Shaping a minibinder against a bacterial polyketide cyclase family protein

The target is a bacterial polyketide cyclase/dehydrase/lipid transport protein, with this sequence: MAIMIKHEVPVKAPAEVVWGVIADMPRYGEWNPFVVACESSLVVSAPIRMKVRVMPFMAQPQTETVLEHIAGESLSYGIAMPFGMLSSNRRHLVVPKEDGTSCYYSTFELNGWFSPVVKLFVGRQLQRGFSEMSAAIGRRALTLSTS

The starting design is a 94-residue minibinder: NKKKKFEQLKEPLKMQKNFFEQFRYDDDDDDDLEELREAALKLFDELIELAEKGDLKEILKKLRDFKDNYKDIFGDDIEDFADEFEDFIDDLFN

Predicted complex (target, then binder):
């Protein structure tokens, strides 16, 4: 069983500004309602250490592995547990438009035989969190591009 | 070698236990999920102990009982999990 969560956010800001929001991890706590702290070198195979507000009353530490990093364009990370138990991929993609604006794409995919349990326990919270983070990326980028 | 297979089984059992330890539901809307969480923690403690004893038959029985106890409330998610985890266990031992 797989879980797939997708968001598409048109942003009236240049792609490099949107990417700057995603890549400026030390400032996540200023704007990000879902990932409230984040630290990574963004080198493929390096850890990405986050504090994620899956539940509204607390943020929990979460360490994942950087899977892809193409500066200015895409970032993905996830976990892969042994025995086919659970694997995830969160992907941020920034696409410039010809009019100088951009589109931000967020995808989250969860697979493995334990994924129905994760869906049951935190599926709604994950969907809300990814939605709020995606919208917040767009708002932050717009603010930065107009200041 | 069944002993090695029971040692291999303990790893995903501990990983599942750790998942349930990370999350607590304190909202009245999630009372059933907190009950499920507590039952799952108890289940995985028991399964780890049974894996140490090498008792595959009792492991499968407890997993089936857990499925039967919760499938009416939580539906396909519990059924899919229990069936797929049982398939993993069967593949490991065959």
């Amino acid at each position: 069983m797989a879980i797939m969560i997708k968001h598409e956010v048109p942003v009236k800001a240049p792609a490099e500004v949107v990417w700057g929001v995603i890549a400026d991890m030390p400032r996540y706590g200023e704007w990000n309602p879902f990932v409230v702290a984040c630290e990574s070198s963004l080198v493929v195979s390096a850890p990405i250490r986050m504090k994620v507000r899956v539940m509204p009353f607390m943020a929990q530490p979460q360490t994942e592995t950087v899977l892809e990093h193409i500066a200015g364009e895409s970032l993905s990370y996830g976990i892969a547990m042994p025995f086919g138990m659970l694997s995830s991929n969160r992907r941020h993609l920034v696409v410039p438009k010809e009019d100088g604006t951009s589109c931000y794409y967020s995808t989250f995919e969860l697979n493995g035989w334990f994924s129905p349990v994760v869906k049951l326990f935190v599926g709604r919270q994950l969907q809300r969190g990814f939605s709020e983070m995606s919208a917040a990326i767009g708002r932050r980028a717009l603010t930065l591009s107009t200041s | 070698n069944k002993k090695k297979k029971f040692e291999q089984l303990k790893e995903p059992l501990k990983m599942q236990k750790n998942f349930f330890e990370q999350f607590r539901y304190d909202d009245d809307d999630d009372d059933d999920l907190e009950e499920l969480r507590e039952a799952a923690l108890k289940l995985f403690d028991e399964l780890i102990e049974l894996a140490e004893k090498g008792d595959l038959k009792e492991i499968l029985k407890k997993l089936r009982d857990f499925k039967d106890n919760y499938k009416d409330i939580f539906g396909d998610d519990i059924e899919d999990f229990a069936d797929e985890f049982e398939d993993f266990i069967d593949d490991l031992f065959n």

Its helices 1, 2 and 4, with help from helix 3 and a loop, gather around a largely hydrophobic patch. The target presents F83, M85 and W113 on loops, and F114, P116, V117, L120 and F121 on a helix. Every structure and binding effect here, however plausible, is computed rather than measured. Each step makes substitutions in the reference, the best design so far.

Step 1. Binder Y25, in a loop, touches target M55 and F121 and hydrogen-bonds to the F121 backbone, while binder F85, in helix 4, rests on target W113. Would Y25M+F85V hold the target more firmly? No, less firmly, by prediction. M25 finds no steady partner, V85 only grazes target F83 and W113, and the binder shifts, taking its E11 and P12 off the target. Valine may be too small to brace a tryptophan, though either substitution could be responsible.

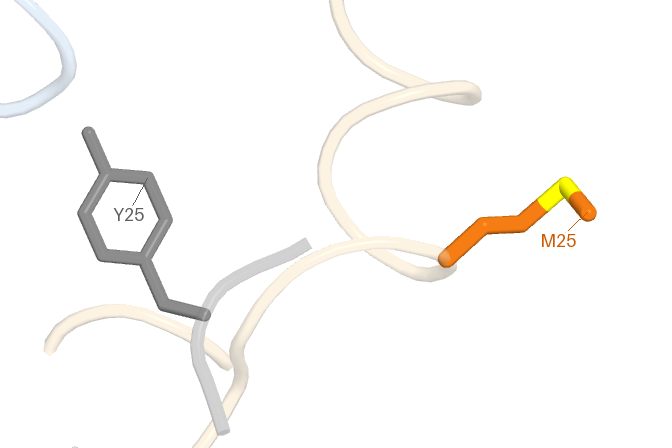
Y25M, with the old binder laid onto the new pose, the old side chain gray and the new one orange; target residues, otherwise blue, are too distant to be drawn. Each close-up shows one of several predicted models, with close polar atoms joined by dashes; the text counts only contacts that most of the models share.

Step 2. Binder Q16, in helix 1, lies against target M85, W113 and F114, and binder Y25 still meets target M55 and F121. Is Q16Y+Y25F bad news for binding? Yes, the prediction is bad news. Y16 trades target M85 for V117 and hydrogen-bonds to the W113 backbone, while F25 keeps only its packing on F121. Binder F20, D77 and F81 each lose a partner, so the ring at 16 may disturb its neighbours.

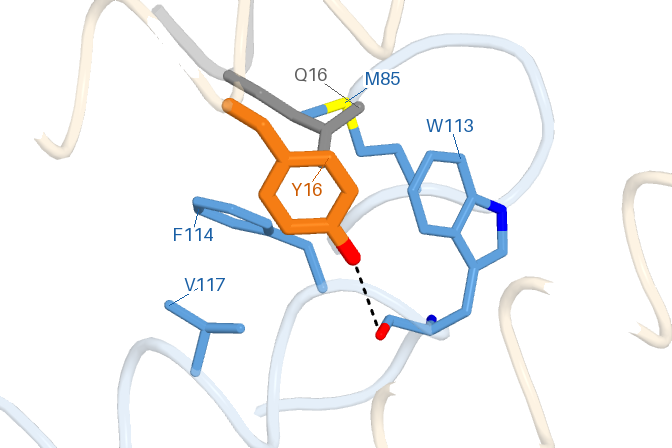
Q16Y beside target M85, W113, F114 and V117.

Step 3. Binder P12, in helix 1, touches target F83 and W113, and binder E84, in helix 4, also meets W113. What does P12L+E84Q do to target engagement? It is predicted to strengthen it, and this design becomes the reference. L12 keeps both partners and reaches target M85, Q84 stays on W113, and binder Q8 replaces E11 against target F83. Leucine plausibly fills this greasy corner better and suits a helix better than proline, although the substitutions are not tested apart.

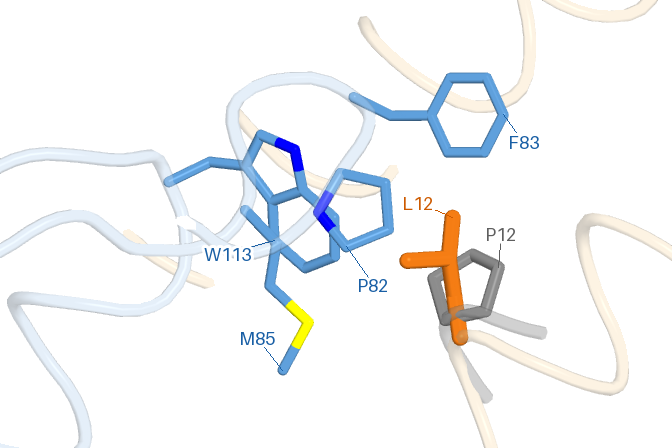
P12L among target P82, F83, M85 and W113.

Step 4. Binder L12 now sits among target F83, M85 and W113, and binder I78, in helix 4, touches target L120. Would L12F+I78A give a firmer hold? No, the predicted hold is far weaker. The binder cannot be placed reliably, so there are no new contacts to read. Phenylalanine might overfill the corner, or alanine might leave a hollow beside target L120.

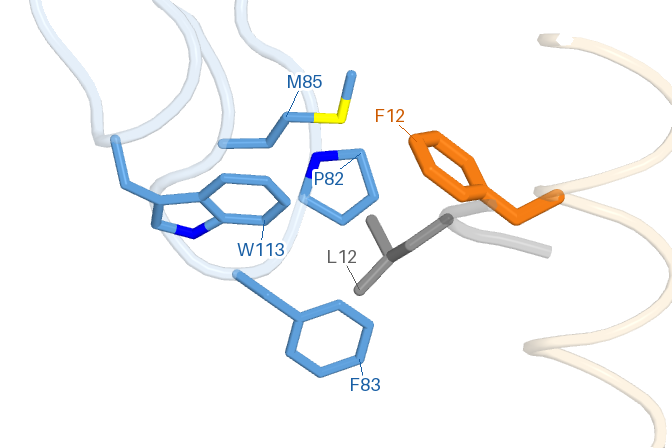
L12F, with the variant laid onto the earlier design's pose, near target P82, F83, M85 and W113.

Step 5. Binder F74, in helix 3, touches target L120, and binder F88, in helix 4, meets target F83 and W113. Is F74V+F88W bad news? It is computed to be neither good nor bad, so the reference stays. Both keep their partners, and W88 adds a hydrogen bond to the target F83 backbone, while binder I78 leaves target L120. These positions may tolerate different sizes, or gains and losses may cancel.

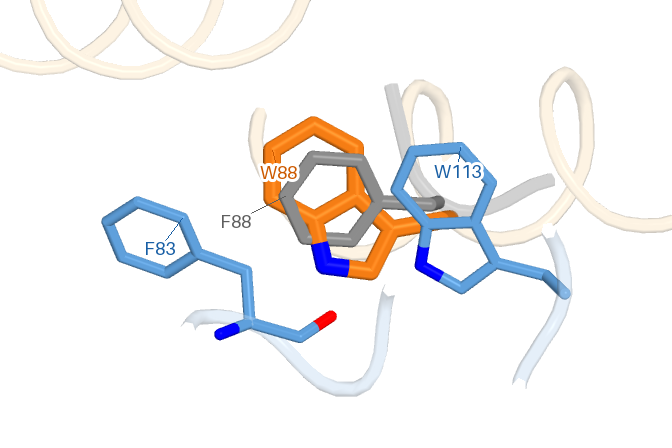
F88W next to target F83 and W113.

Step 6. In the binder's loop, F23 touches target V54, M55, Q60 and V122, while Y25 holds target M55 and F121. What follows for engagement from F23M+Y25E? Stronger engagement is predicted, and this becomes the reference. M23 settles on target F121, as does binder L33, but E25 has no lasting contact and binder Q22 loses its backbone hydrogen bond to target Q60. The contacts do not readily explain the gain. Perhaps shedding two rings lets the binder close more comfortably around target F121.

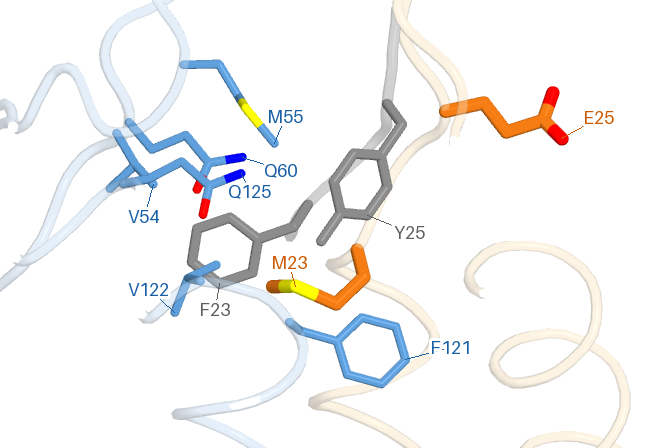
F23M+Y25E with target V54, M55, Q60, F121, V122 and Q125.

Step 7. Binder R37, in helix 2, leans on target F121, and binder D80, in helix 4, on target P116. Would the binder grip more firmly with R37M+D80Y? No, far less firmly in the model. Both keep their partners, but binder F81 loses target P116 and binder F88 loses target W113. Tyrosine may nudge helix 4 out of place, or arginine may supply something methionine cannot.

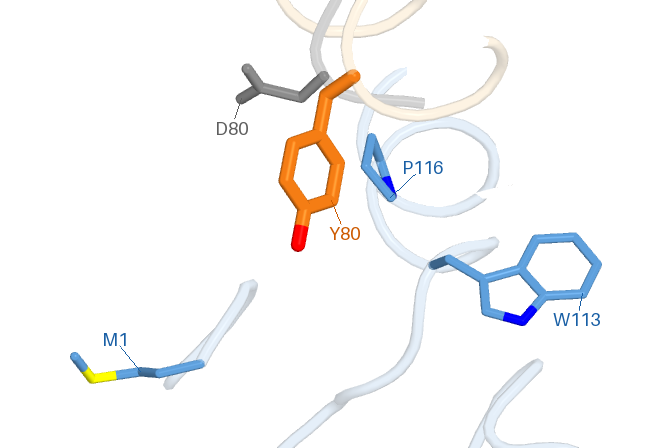
D80Y near target M1, W113 and P116.

Step 8. Binder F19, in helix 1, nestles among target F114, V117, V118 and F121, and binder L33, in helix 2, touches target L120 and F121. Does F19M+L33W spell trouble? Yes, binding is predicted to suffer greatly. M19 keeps only target F114 and turns toward M81 and L86, while W33 retains both partners. A flexible methionine probably covers the target helix less well than a broad ring, though tryptophan's bulk could also contribute.

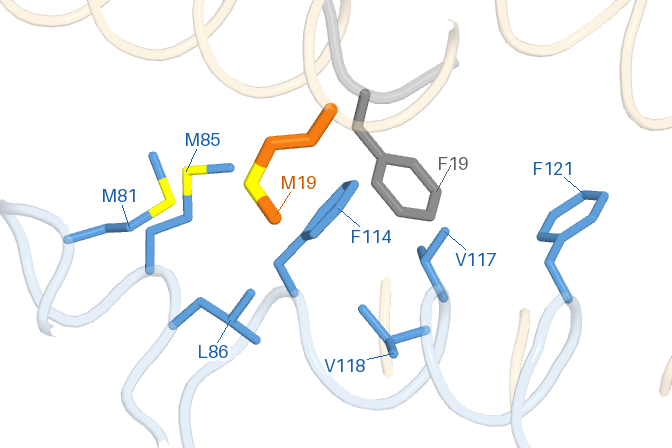
F19M with target M81, M85, L86, F114, V117, V118 and F121.

Step 9. Binder E35, in helix 2, has no regular partner, whereas binder F81, in helix 4, touches target W113, F114, P116 and V117. How should E35K+F81W affect engagement? The prediction is essentially no change, and the reference stands. K35 stays clear of the target and W81 keeps the same partners. Either aromatic ring seems able to cover this surface.

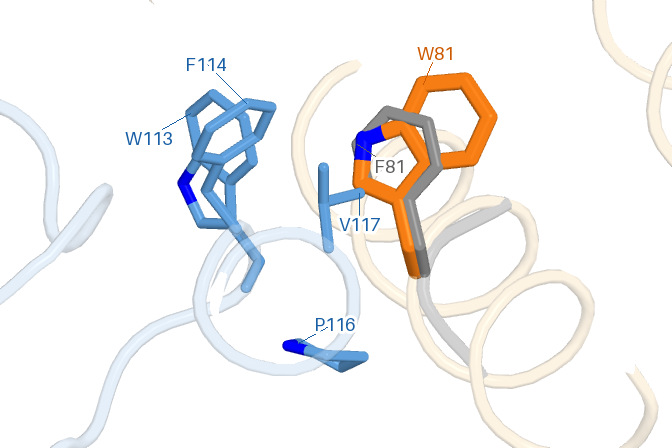
F81W against target W113, F114, P116 and V117.

Step 10. Binder loop residues D27 and D28 make no consistent contact with the target. Would D27R+D28K tighten the hold? No, it is modelled as about as firm as before, and neither is kept. R27 reaches target F121 and hydrogen-bonds to its backbone, while K28 stays free. An exposed bond from a flexible loop may barely repay the cost of displacing water.

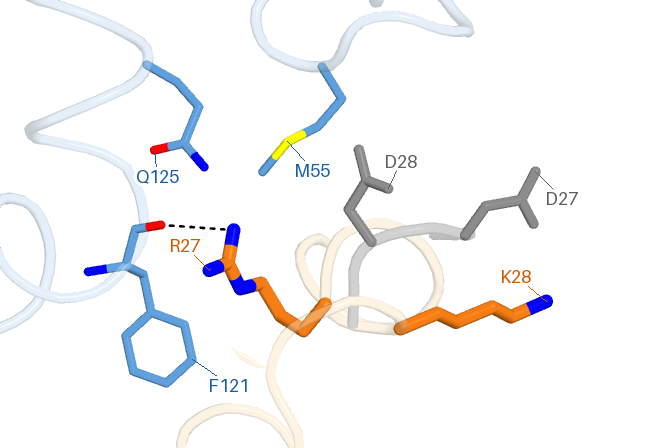
D27R+D28K, with the old binder laid onto the new pose, near target M55, F121 and Q125.

Step 11. Binder M15, in helix 1, touches target M81, P82 and M85, and binder F81 covers target W113, F114, P116 and V117. Is M15F+F81W unwelcome news? By prediction it is neither good nor bad, leaving the reference unchanged. F15 keeps both target methionines but loses P82, and W81 again preserves its partners. The larger side chains appear to fit without adding useful packing.

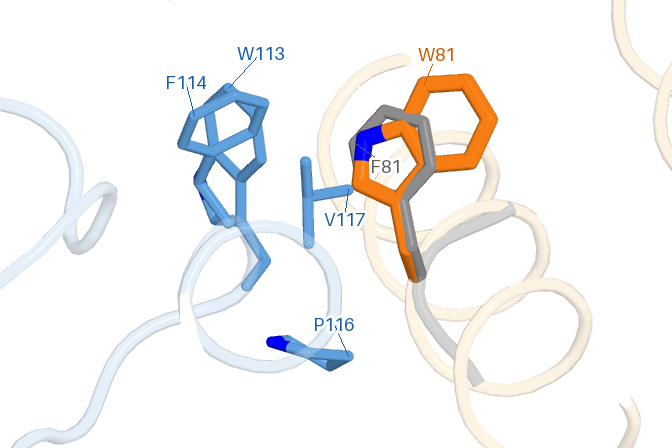
F81W with target W113, F114, P116 and V117 around it.

Step 12. Binder D26, in the loop, touches target F57, and binder Q84 rests on target W113. What consequence does D26M+Q84E have for engagement? Next to none is predicted, so the reference remains. M26 moves to target V54 and M55, E84 stays on W113, and binder D80 leaves target P116. Restoring glutamate with no apparent cost hints that L12 mattered more in step 3, although M26 could mask a loss.

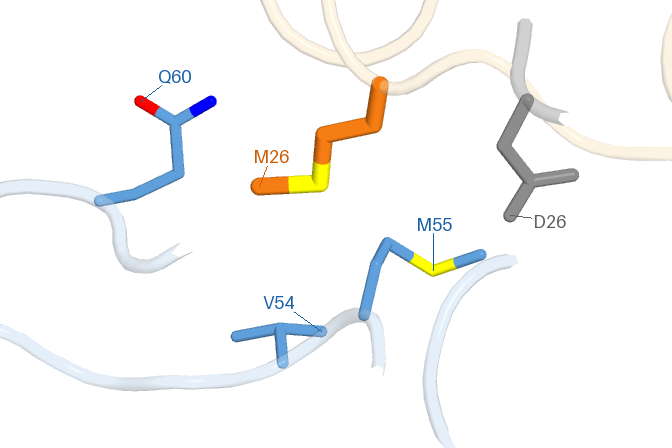
D26M, with the old binder laid onto the new pose, beside target V54, M55 and Q60.

Step 13. Binder Q16 lies against target M85, W113 and F114, and binder R37 against target F121. Would Q16M+R37W make the binder cling more firmly? No, it is expected to cling far less firmly. Both keep their partners, but binder F19 slips from target V117 and V118 toward L86, and binder M15 loses target M85. As in step 8, the loss accompanies a retreat of position 19 from the target helix, which may be the cause.

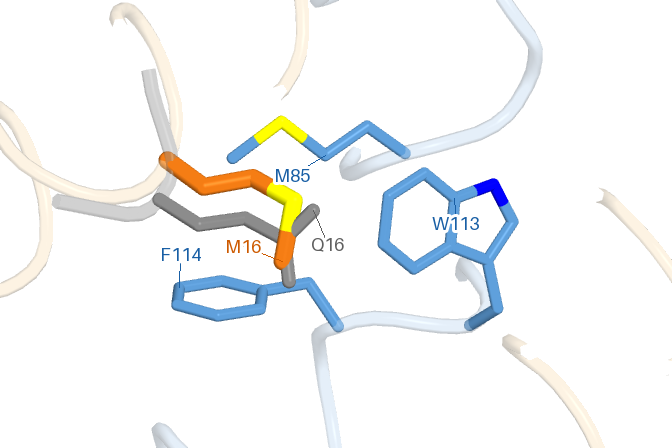
Q16M beside target M85, W113 and F114.

Step 14. Binder E11, in helix 1, only brushes target F83, while binder F85 rests on target W113. Is E11M+F85A bad news for binding? Yes, very bad news in the prediction. M11 reaches target P82 and A85 still touches W113, but the binder shifts. Step 1 also shrinks position 85 and moves the pose, suggesting that its ring helps seat the binder.

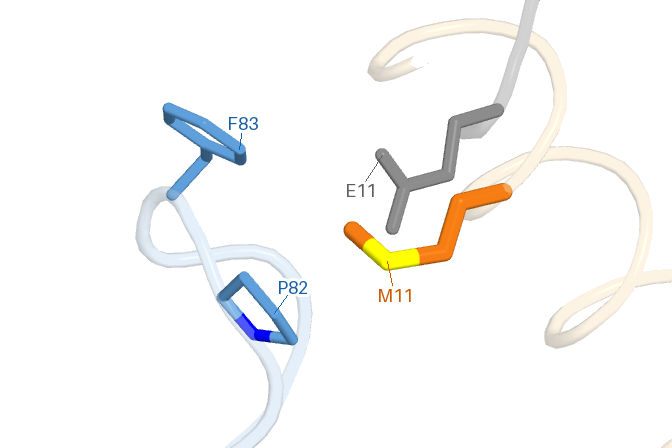
E11M near target P82 and F83.

Step 15. Binder E11 skims target F83, and binder L36, in helix 2, presses on target F121. What becomes of engagement with E11A+L36V? It is predicted to weaken. A11 loses touch with the target, while V36 still meets F121. Valine is shorter and less suited to a helix than leucine, so it may pack less snugly, though the alanine cannot be ruled out.

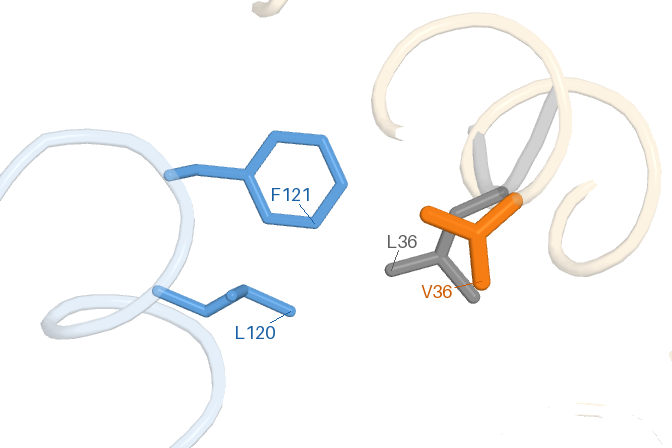
L36V next to target L120 and F121.

The best design is the reference from step 6, which carries P12L+F23M+Y25E+E84Q and is predicted to bind far better than the start: NKKKKFEQLKELLKMQKNFFEQMREDDDDDDDLEELREAALKLFDELIELAEKGDLKEILKKLRDFKDNYKDIFGDDIEDFADQFEDFIDDLFN

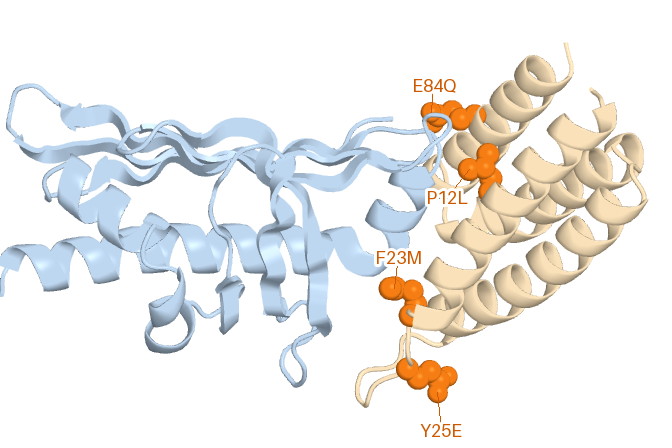
The whole final complex, with the target pale blue, the binder pale orange and side chains that differ from the start as orange spheres.

What does this target want? The predictions favor close hydrophobic packing on its loops and helix, though paired substitutions make each position's role an inference. Around target F83, M85 and W113, they favor binder leucine at 12, glutamine at 16 and phenylalanine at 85. Along the target helix, they favor binder phenylalanine at 19 and either phenylalanine or tryptophan at 81. Target L120 and F121 are best served by binder L33, L36, R37 and I78, with the loop's M23 and E25 preferred as a pair over the original rings. Binder F20 on the target helix and the salt bridge from binder D77 to target K119 persist, but are untested.

The predictions argue against shrinking binder positions 36, 78 or 85, replacing Q16, F19 or R37, and putting rings at 12, 33 or 80. Binder positions 15, 26 to 28, 35, 74, 84 and 88 look more forgiving. Extra hydrogen bonds to the target's backbone bring no predicted gain here, so the modelled advantage seems to lie in keeping the hydrophobic side chains well seated.